# A nanobody against a Spirochaetota glutaredoxin

The nanobody covers a patch of a Spirochaetota glutaredoxin where strand residues lie alongside helix and loop residues. The surface mixes acidic side chains with aromatic and aliphatic ones. All structures and binding effects described here are computed predictions, and none is a measurement.

Target sequence: MWGKKTKQPQGSPLESIPFTTVEGHQATQPLTVFALSTCGFCRRAITFLNDSGVAYRYVYMDKLDKPSQDAVRAYVKQTFHTMLSYPFLCIGEDDYLTGFIRASWEKELGNG

Starting nanobody: EVQLVESGGGLVQAGGSLRLSCVASGITISGRRLAWYRQPPGNERDWVATIARYSINYADSVKGRFTVSRDNAKNTLYLQMNSLEPEDTATYYCWDHRRKIWGQGTLVTVSS

In silico complex, binder last:
Amino acid sequence: MWGKKTKQPQGSPLESIPFTTVEGHQATQPLTVFALSTCGFCRRAITFLNDSGVAYRYVYMDKLDKPSQDAVRAYVKQTFHTMLSYPFLCIGEDDYLTGFIRASWEKELGNG
Amino acid sequence: EVQLVESGGGLVQAGGSLRLSCVASGITISGRRLAWYRQPPGNERDWVATIARYSINYADSVKGRFTVSRDNAKNTLYLQMNSLEPEDTATYYCWDHRRKIWGQGTLVTVSS
Repeated sequence: MWGKKTKQPQGSPLESIPFTTVEGHQATQPLTVFALSTCGFCRRAITFLNDSGVAYRYVYMDKLDKPSQDAVRAYVKQTFHTMLSYPFLCIGEDDYLTGFIRASWEKELGNG
Repeated sequence: EVQLVESGGGLVQAGGSLRLSCVASGITISGRRLAWYRQPPGNERDWVATIARYSINYADSVKGRFTVSRDNAKNTLYLQMNSLEPEDTATYYCWDHRRKIWGQGTLVTVSS
């Protein structure tokens, strides 16, 4: 690619983020969850995704160093025009859901 | 082939209203991430509003005055612009995030 997207610093904003990858059946779009390890709704959201058998990746924001946290917040603002709140489900780059509302997450996965 | 065609621009007095349309062909807009951008004379394109399956977001400068919507039966994206100000003068573009396709633009001029 032209200079591999160089020239502003163009590295993938999430390249260095240590996501945990959960194997499963592929959803229509890649699923990424930003969560807090101390958040009950985040744990419920992750349990829901695990029970669904869908492939996704997640990271606990409170386990990241500050530069990584800043990179994730910038990515969310630039990509989705919103502030990060938890849990945050990226549906590819097409859309997002925030907060764990089971019915909404079921509808996105086609379970509901 | 995918096309986005904007219309509805024109000259309007400050405080007035206009509704812009963006007719899509080659894609179905239902549930799709679509956006309005604007380019003021001599400036870069600025984000205005995004509508997606679950989310709708507005730039702070237009919040409360502009409303993005879609009519799935007509495959058309709308931007209702109320309380127009001279600083809203720009060429307005619709954008399809998935295909990375711009419309050709429609000029809005707000006179004082």

The starting interface centres on the binder's CDR2, where A52, R53, Y54 and S55 gather around target D95. Binder Y54 also reaches target I91, L97 and E108, while binder S55 and N57 meet target Y96. Binder R33 in CDR1 and R98 in CDR3 both contact target D94, and framework W47 rests against target H81. Every mutation below is in the binder, and the starting design is the first running best.

## Variant 1: Y54F+N57E

With Y54F+N57E, predicted affinity falls sharply. Binder Y54 hydrogen-bonds to target E108, and binder N57 to target Y96. Phenylalanine lacks the tyrosine hydroxyl, and glutamate brings negative charge toward an acidic surface. Either could matter, but the variant has no reliable modelled pose from which to read new contacts.

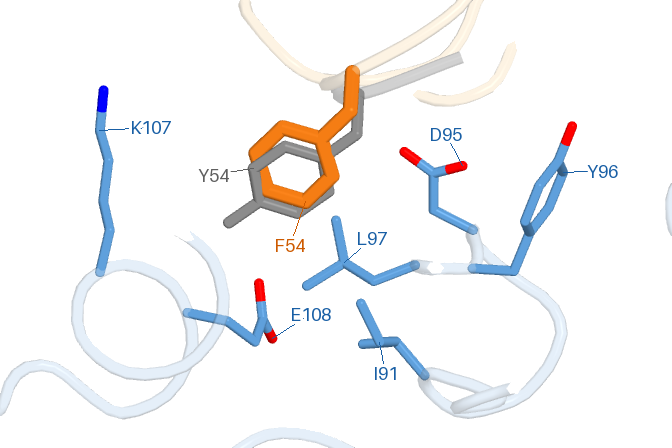
Y54F is overlaid on the earlier pose, with the old side chain gray, the new one orange, and target residues including D95, L97 and E108 blue. Here and below, any dashes link polar atoms that lie close in one sampled model; the text counts only contacts that most of the models share.

## Variant 2: Y54F+R98I

The predicted effect of Y54F+R98I is strongly negative. Binder R98 forms a salt bridge with target D94, which isoleucine cannot make. Losing that charge along with the tyrosine hydroxyl may be why no convincing complex emerges.

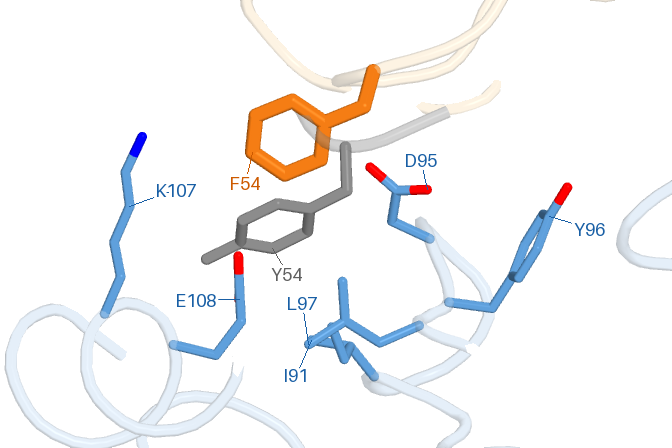
Y54F is shown beside target I91, D95, L97 and E108.

## Variant 3: S55T+K100G

S55T+K100G lowers predicted affinity by a wide margin. Binder S55 hydrogen-bonds to target D95 and lies against target Y96, whereas K100 in CDR3 has no lasting contact. Threonine keeps a hydroxyl, and the variant's placement is uncertain, so the contacts do not explain the loss.

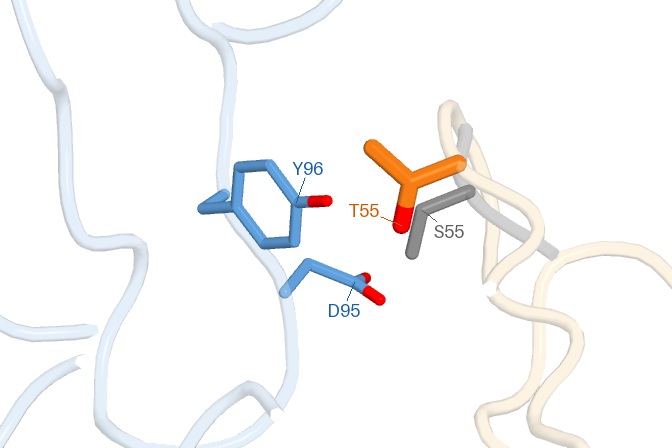
S55T appears next to target D95 and Y96.

## Variant 4: R33Q+N57S

Predicted affinity drops steeply for R33Q+N57S. Binder R33 hydrogen-bonds to the backbone of target T79 and lies against target D94. Glutamine is shorter and neutral, and serine at 57 may fall short of target Y96. Lost reach is a plausible cause, with no dependable pose to confirm it.

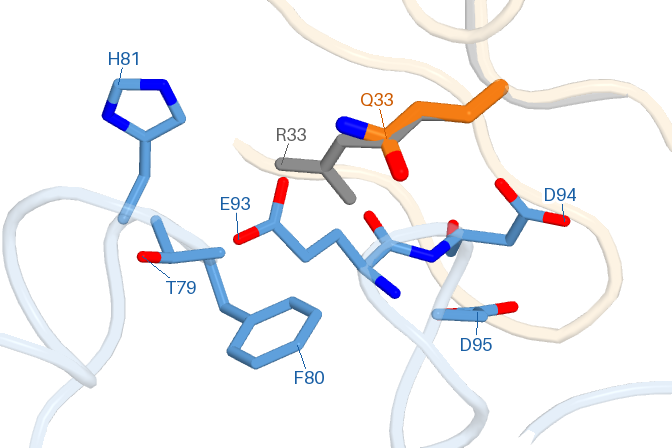
R33Q is overlaid on the earlier pose near target T79, E93 and D94.

## Variant 5: Y54L+K100V

Y54L+K100V has a large negative predicted effect. Leucine stays hydrophobic but cannot make the tyrosine's hydrogen bond to target E108, and valine removes a positive charge from CDR3. The binder finds no clear placement, and the loss cannot be assigned to either mutation.

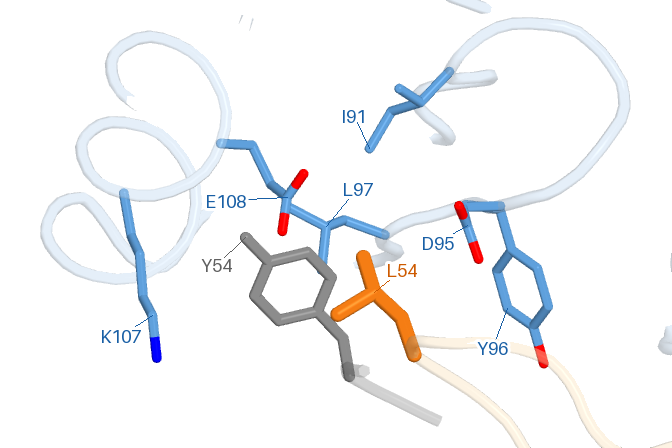
Y54L is shown among target I91, L97 and E108.

## Variant 6: S55T+N57S

For S55T+N57S, predicted affinity falls a long way. Both original residues touch target Y96, so adding a methyl group at one while shortening the other may upset their joint fit. The new contacts remain unresolved.

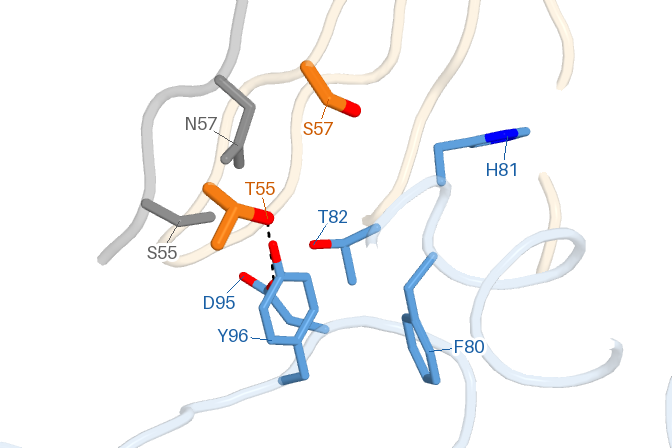
S55T+N57S is drawn with target F80, H81, D95 and Y96.

## Variant 7: Y54R+S55T

Y54R+S55T is strongly negative in its predicted effect. Arginine might seem suited to target D95 and E108, but the tyrosine it replaces also lies against nonpolar target I91 and L97. A charged group may suit that spot poorly, although the complex is too uncertain to tell.

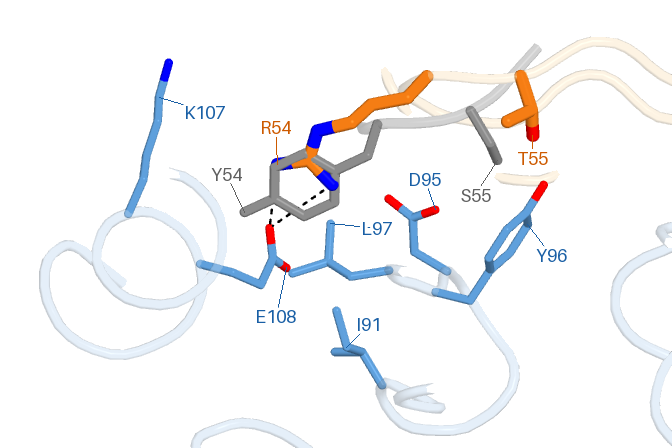
Y54R+S55T appears beside target D95, Y96, L97 and E108.

## Variant 8: A52G+Y54R

With A52G+Y54R, computed affinity is far lower. The methyl group of binder A52 touches target D95. Glycine removes it and frees the backbone while position 54 loses its ring, which could leave CDR2 less well shaped. No credible pose results.

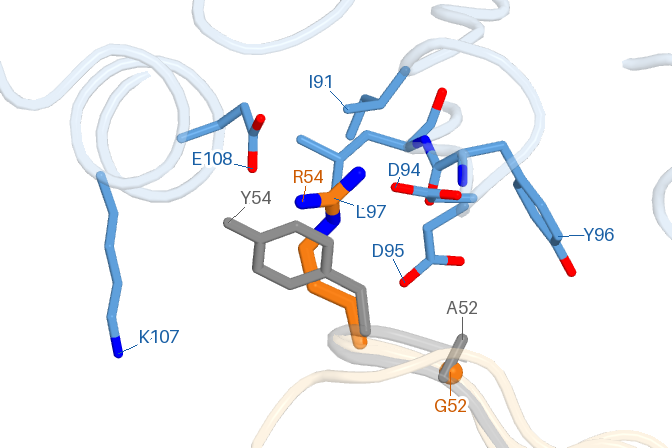
A52G+Y54R is overlaid on the earlier pose near target D95, L97 and E108.

## Variant 9: R33K+R53H

R33K+R53H brings a large fall in predicted affinity. Lysine keeps the charge at 33 but may not reproduce arginine's bond to the target T79 backbone. Binder R53 bonds to target D95 through its own backbone, which histidine could also do, though with less positive charge. Without a trustworthy pose, the cause stays open.

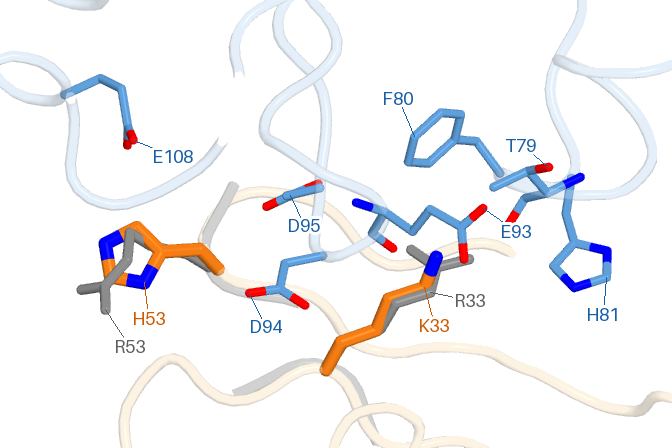
R33K+R53H is overlaid on the earlier pose beside target T79, D94, D95 and E108.

## Variant 10: R33Q+A52S

The predicted effect of R33Q+A52S is heavily negative. Glutamine again replaces the arginine spanning target T79 and D94, and serine adds a hydroxyl where alanine meets target D95. The new arrangement is undefined, but the repeated losses suggest that binder R33 matters.

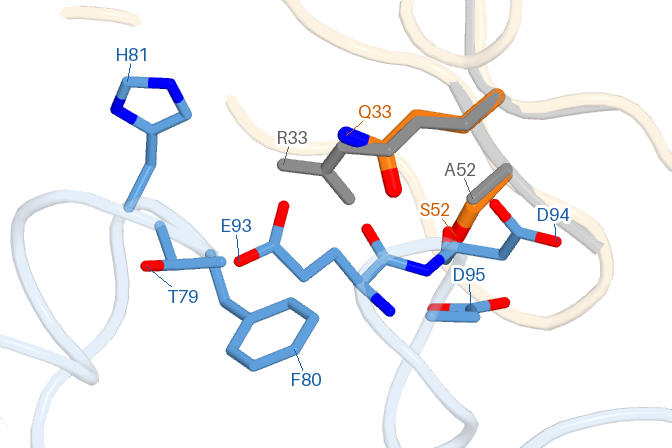
R33Q+A52S is set on the earlier pose with target T79, D94 and D95.

## Variant 11: Y54R+N57S

Predicted affinity falls markedly with Y54R+N57S. The pair removes both the ring against target I91 and L97 and the amide bonded to target Y96. Disturbing both parts of CDR2 may explain why the binder has no settled position.

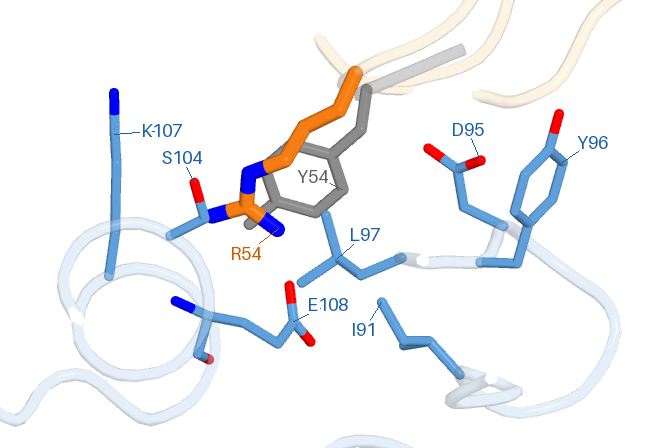
Y54R is set on the earlier pose among target I91, L97 and E108.

## Variant 12: R33V+S55V

R33V+S55V greatly reduces predicted affinity. Valine side chains cannot replace the hydrogen bonds from binder R33 to target T79 or from binder S55 to target D95. That lost polarity is a likely contributor, though no firm pose is available.

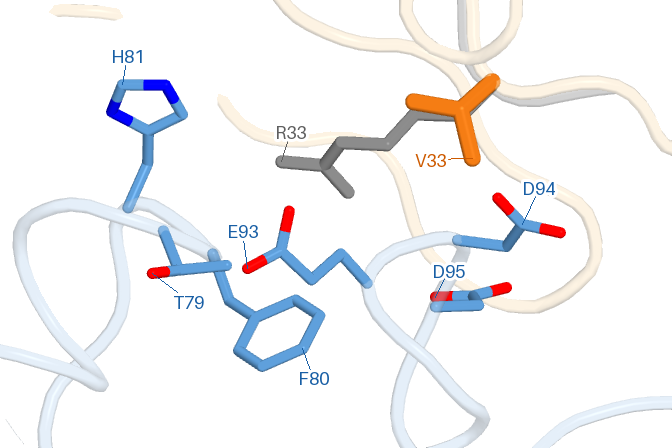
R33V is set on the earlier pose near target T79, E93 and D94.

## Variant 13: A52N+R98Y

For A52N+R98Y, the predicted effect is large and negative. Asparagine may crowd target D95 where alanine fits, and tyrosine cannot form the salt bridge to target D94. The variant cannot be placed with confidence. The starting design is still the running best.

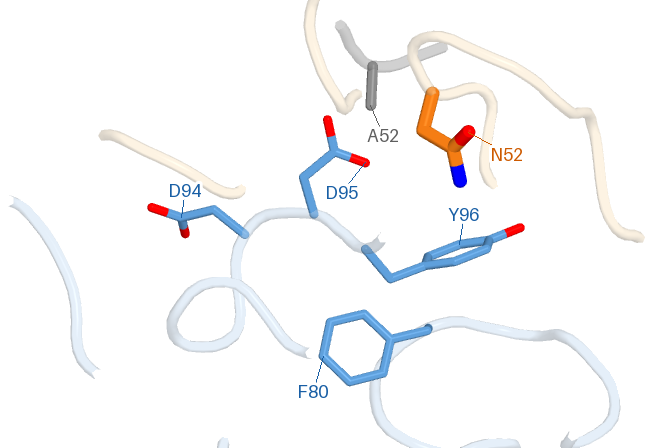
A52N is shown with target F80, D94, D95 and Y96.

## Variant 14: T50M+Y54L

With T50M+Y54L, predicted affinity rises. T50 in CDR2 only grazes target H81, whereas methionine lies against both target F80 and H81. Its long, flexible side chain is well suited to aromatic rings. Leucine at 54 keeps the backbone bond to target D95 and packs against target D95, L97 and E108, but gives up the I91 contact and the hydrogen bond to E108.

Elsewhere, binder R33 gains a bond to the target E93 backbone and binder R53 gains a salt bridge to target E108, while binder R98 loses its bridge to target D94. Since Y54L fares badly alongside K100V, methionine is a plausible source of the gain, but neither mutation is tested alone. Both carry forward as the running best.

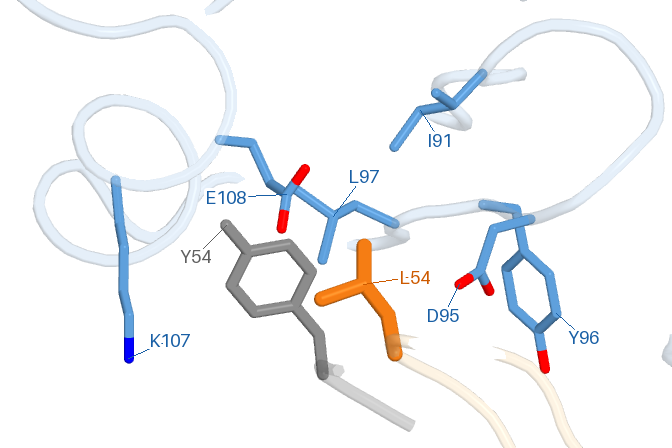
Y54L is drawn against target I91, D95, L97 and E108.

## Variant 15: N57F+K100H

N57F+K100H sends predicted affinity far below the running best. In that design, binder N57 hydrogen-bonds to target Y96 and the F80 backbone and touches target H81. Phenylalanine cannot make those bonds and may be too bulky. Binder K100 has no persistent contact to lose, but the lack of a clear pose leaves its role open.

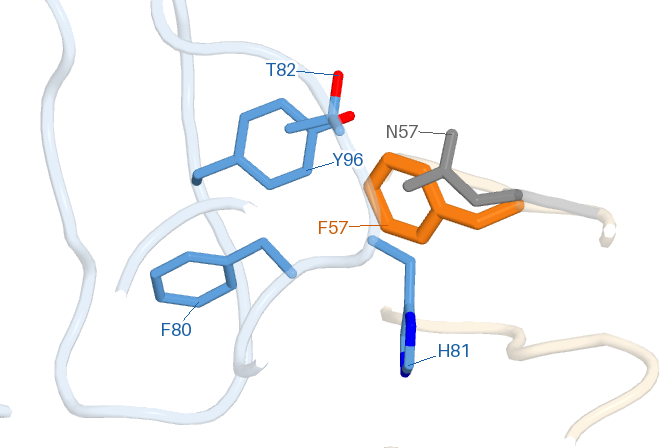
N57F is overlaid on the earlier pose beside target F80, H81 and Y96.

## Variant 16: R33I+N57R

The predicted effect of R33I+N57R is sharply negative. Binder R33 now bonds to the backbone of target T79 and E93, which an isoleucine side chain cannot do. Arginine may also be too long for the space that asparagine occupies at 57. No well-defined complex is predicted.

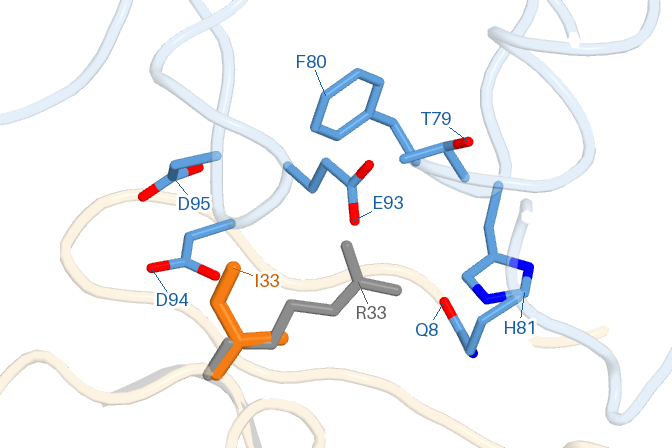
R33I is overlaid on the earlier pose with target T79, E93 and D94.

## Variant 17: S55F+W95Q

Predicted affinity falls with S55F+W95Q. Phenylalanine at 55 lies against target F80, D95 and Y96 but loses serine's hydrogen bonding to D95. Binder position 95, in CDR3, has no steady contact before or after.

Salt bridges form from binder R53 to target D95 and from binder R98 to target D94. However, binder M50, A52 and N57 lose their packing against target F80, D95 and H81 respectively. The large ring may displace its neighbours, although an indirect effect of W95Q is possible. T50M+Y54L remains the running best.

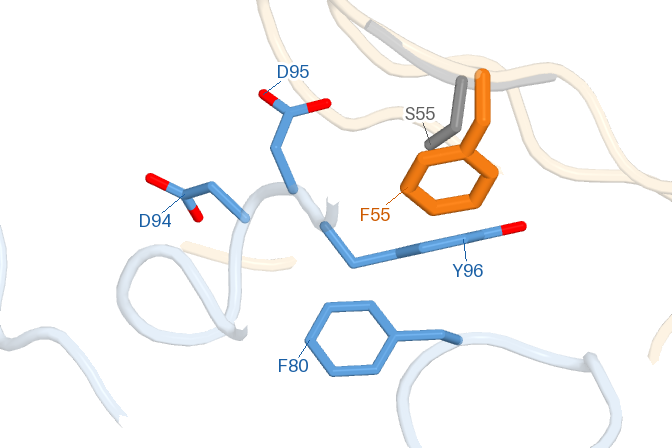
S55F appears among target F80, D95 and Y96.

## Variant 18: L54Y+S55T

L54Y+S55T has a positive predicted effect. The restored tyrosine regains target I91 and the hydrogen bond to target E108, and also bonds to target N111. Threonine keeps the side-chain bond to target D95 and the contact with target Y96, though not serine's backbone bond. Binder R98 recovers its salt bridge to target D94, while binder R53 loses its bridge to target E108.

Tyrosine's combination of a ring and a polar tip may account for the rise, but the mutations are not separated. S55T also occurs in earlier losing pairs, so it may be merely tolerated here. Both carry forward into the running best.

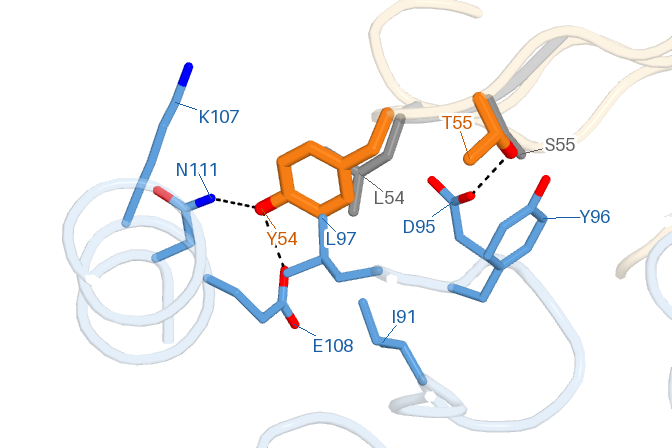
L54Y+S55T is shown with target I91, D95, Y96, E108 and N111.

## The final design: T50M+S55T

Variant 18 is the overall best, with predicted affinity far above the start and a confidently modelled interface. Because position 54 returns to tyrosine, the net change is T50M+S55T. In this model, binder W47 also hydrogen-bonds to target H81, and binder H97 to the target E93 backbone.

Final sequence: EVQLVESGGGLVQAGGSLRLSCVASGITISGRRLAWYRQPPGNERDWVAMIARYTINYADSVKGRFTVSRDNAKNTLYLQMNSLEPEDTATYYCWDHRRKIWGQGTLVTVSS

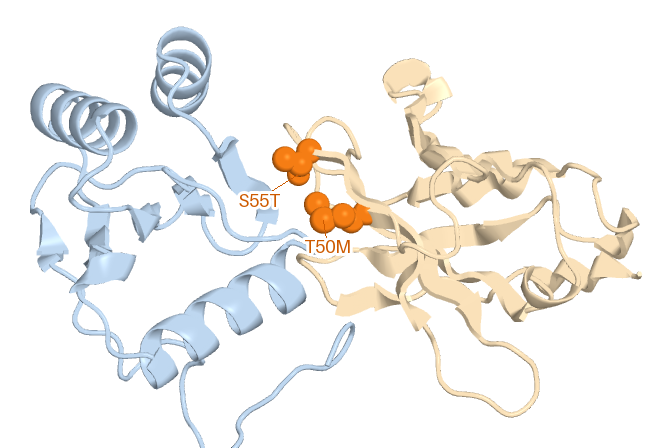
The whole final complex shows the target in pale blue and the binder in pale orange, with the T50M and S55T side chains as orange spheres.

## What this target wants from a binder

The predictions favor a CDR2 fitted closely around target D95, with a small alanine at binder position 52 and backbone hydrogen bonds from 53 and 54. At 54 they favor tyrosine, which covers target I91 and L97 while bonding to target E108 and N111. Leucine is workable there alongside binder M50, whose long nonpolar side chain reaches target F80 and H81. Position 55 suits a small hydroxyl residue, serine or threonine, and 57 suits asparagine, linking target Y96 and the F80 backbone.

Outside CDR2, the favored designs keep binder W47 against target H81, binder R33 for the backbone of target T79 and E93, and binder R98 for target D94, although that salt bridge comes and goes.

The predictions argue against replacing binder R33, A52, N57 or R98, against arginine or phenylalanine at 54, and against valine or phenylalanine at 55. Added positive charge is no assured route to higher predicted affinity, despite the acidic surface. These cautions all rest on paired mutations, so each is provisional. Overall, the predictions favor extending nonpolar contact toward target F80 and H81 while preserving the polar network around target D94, D95 and Y96.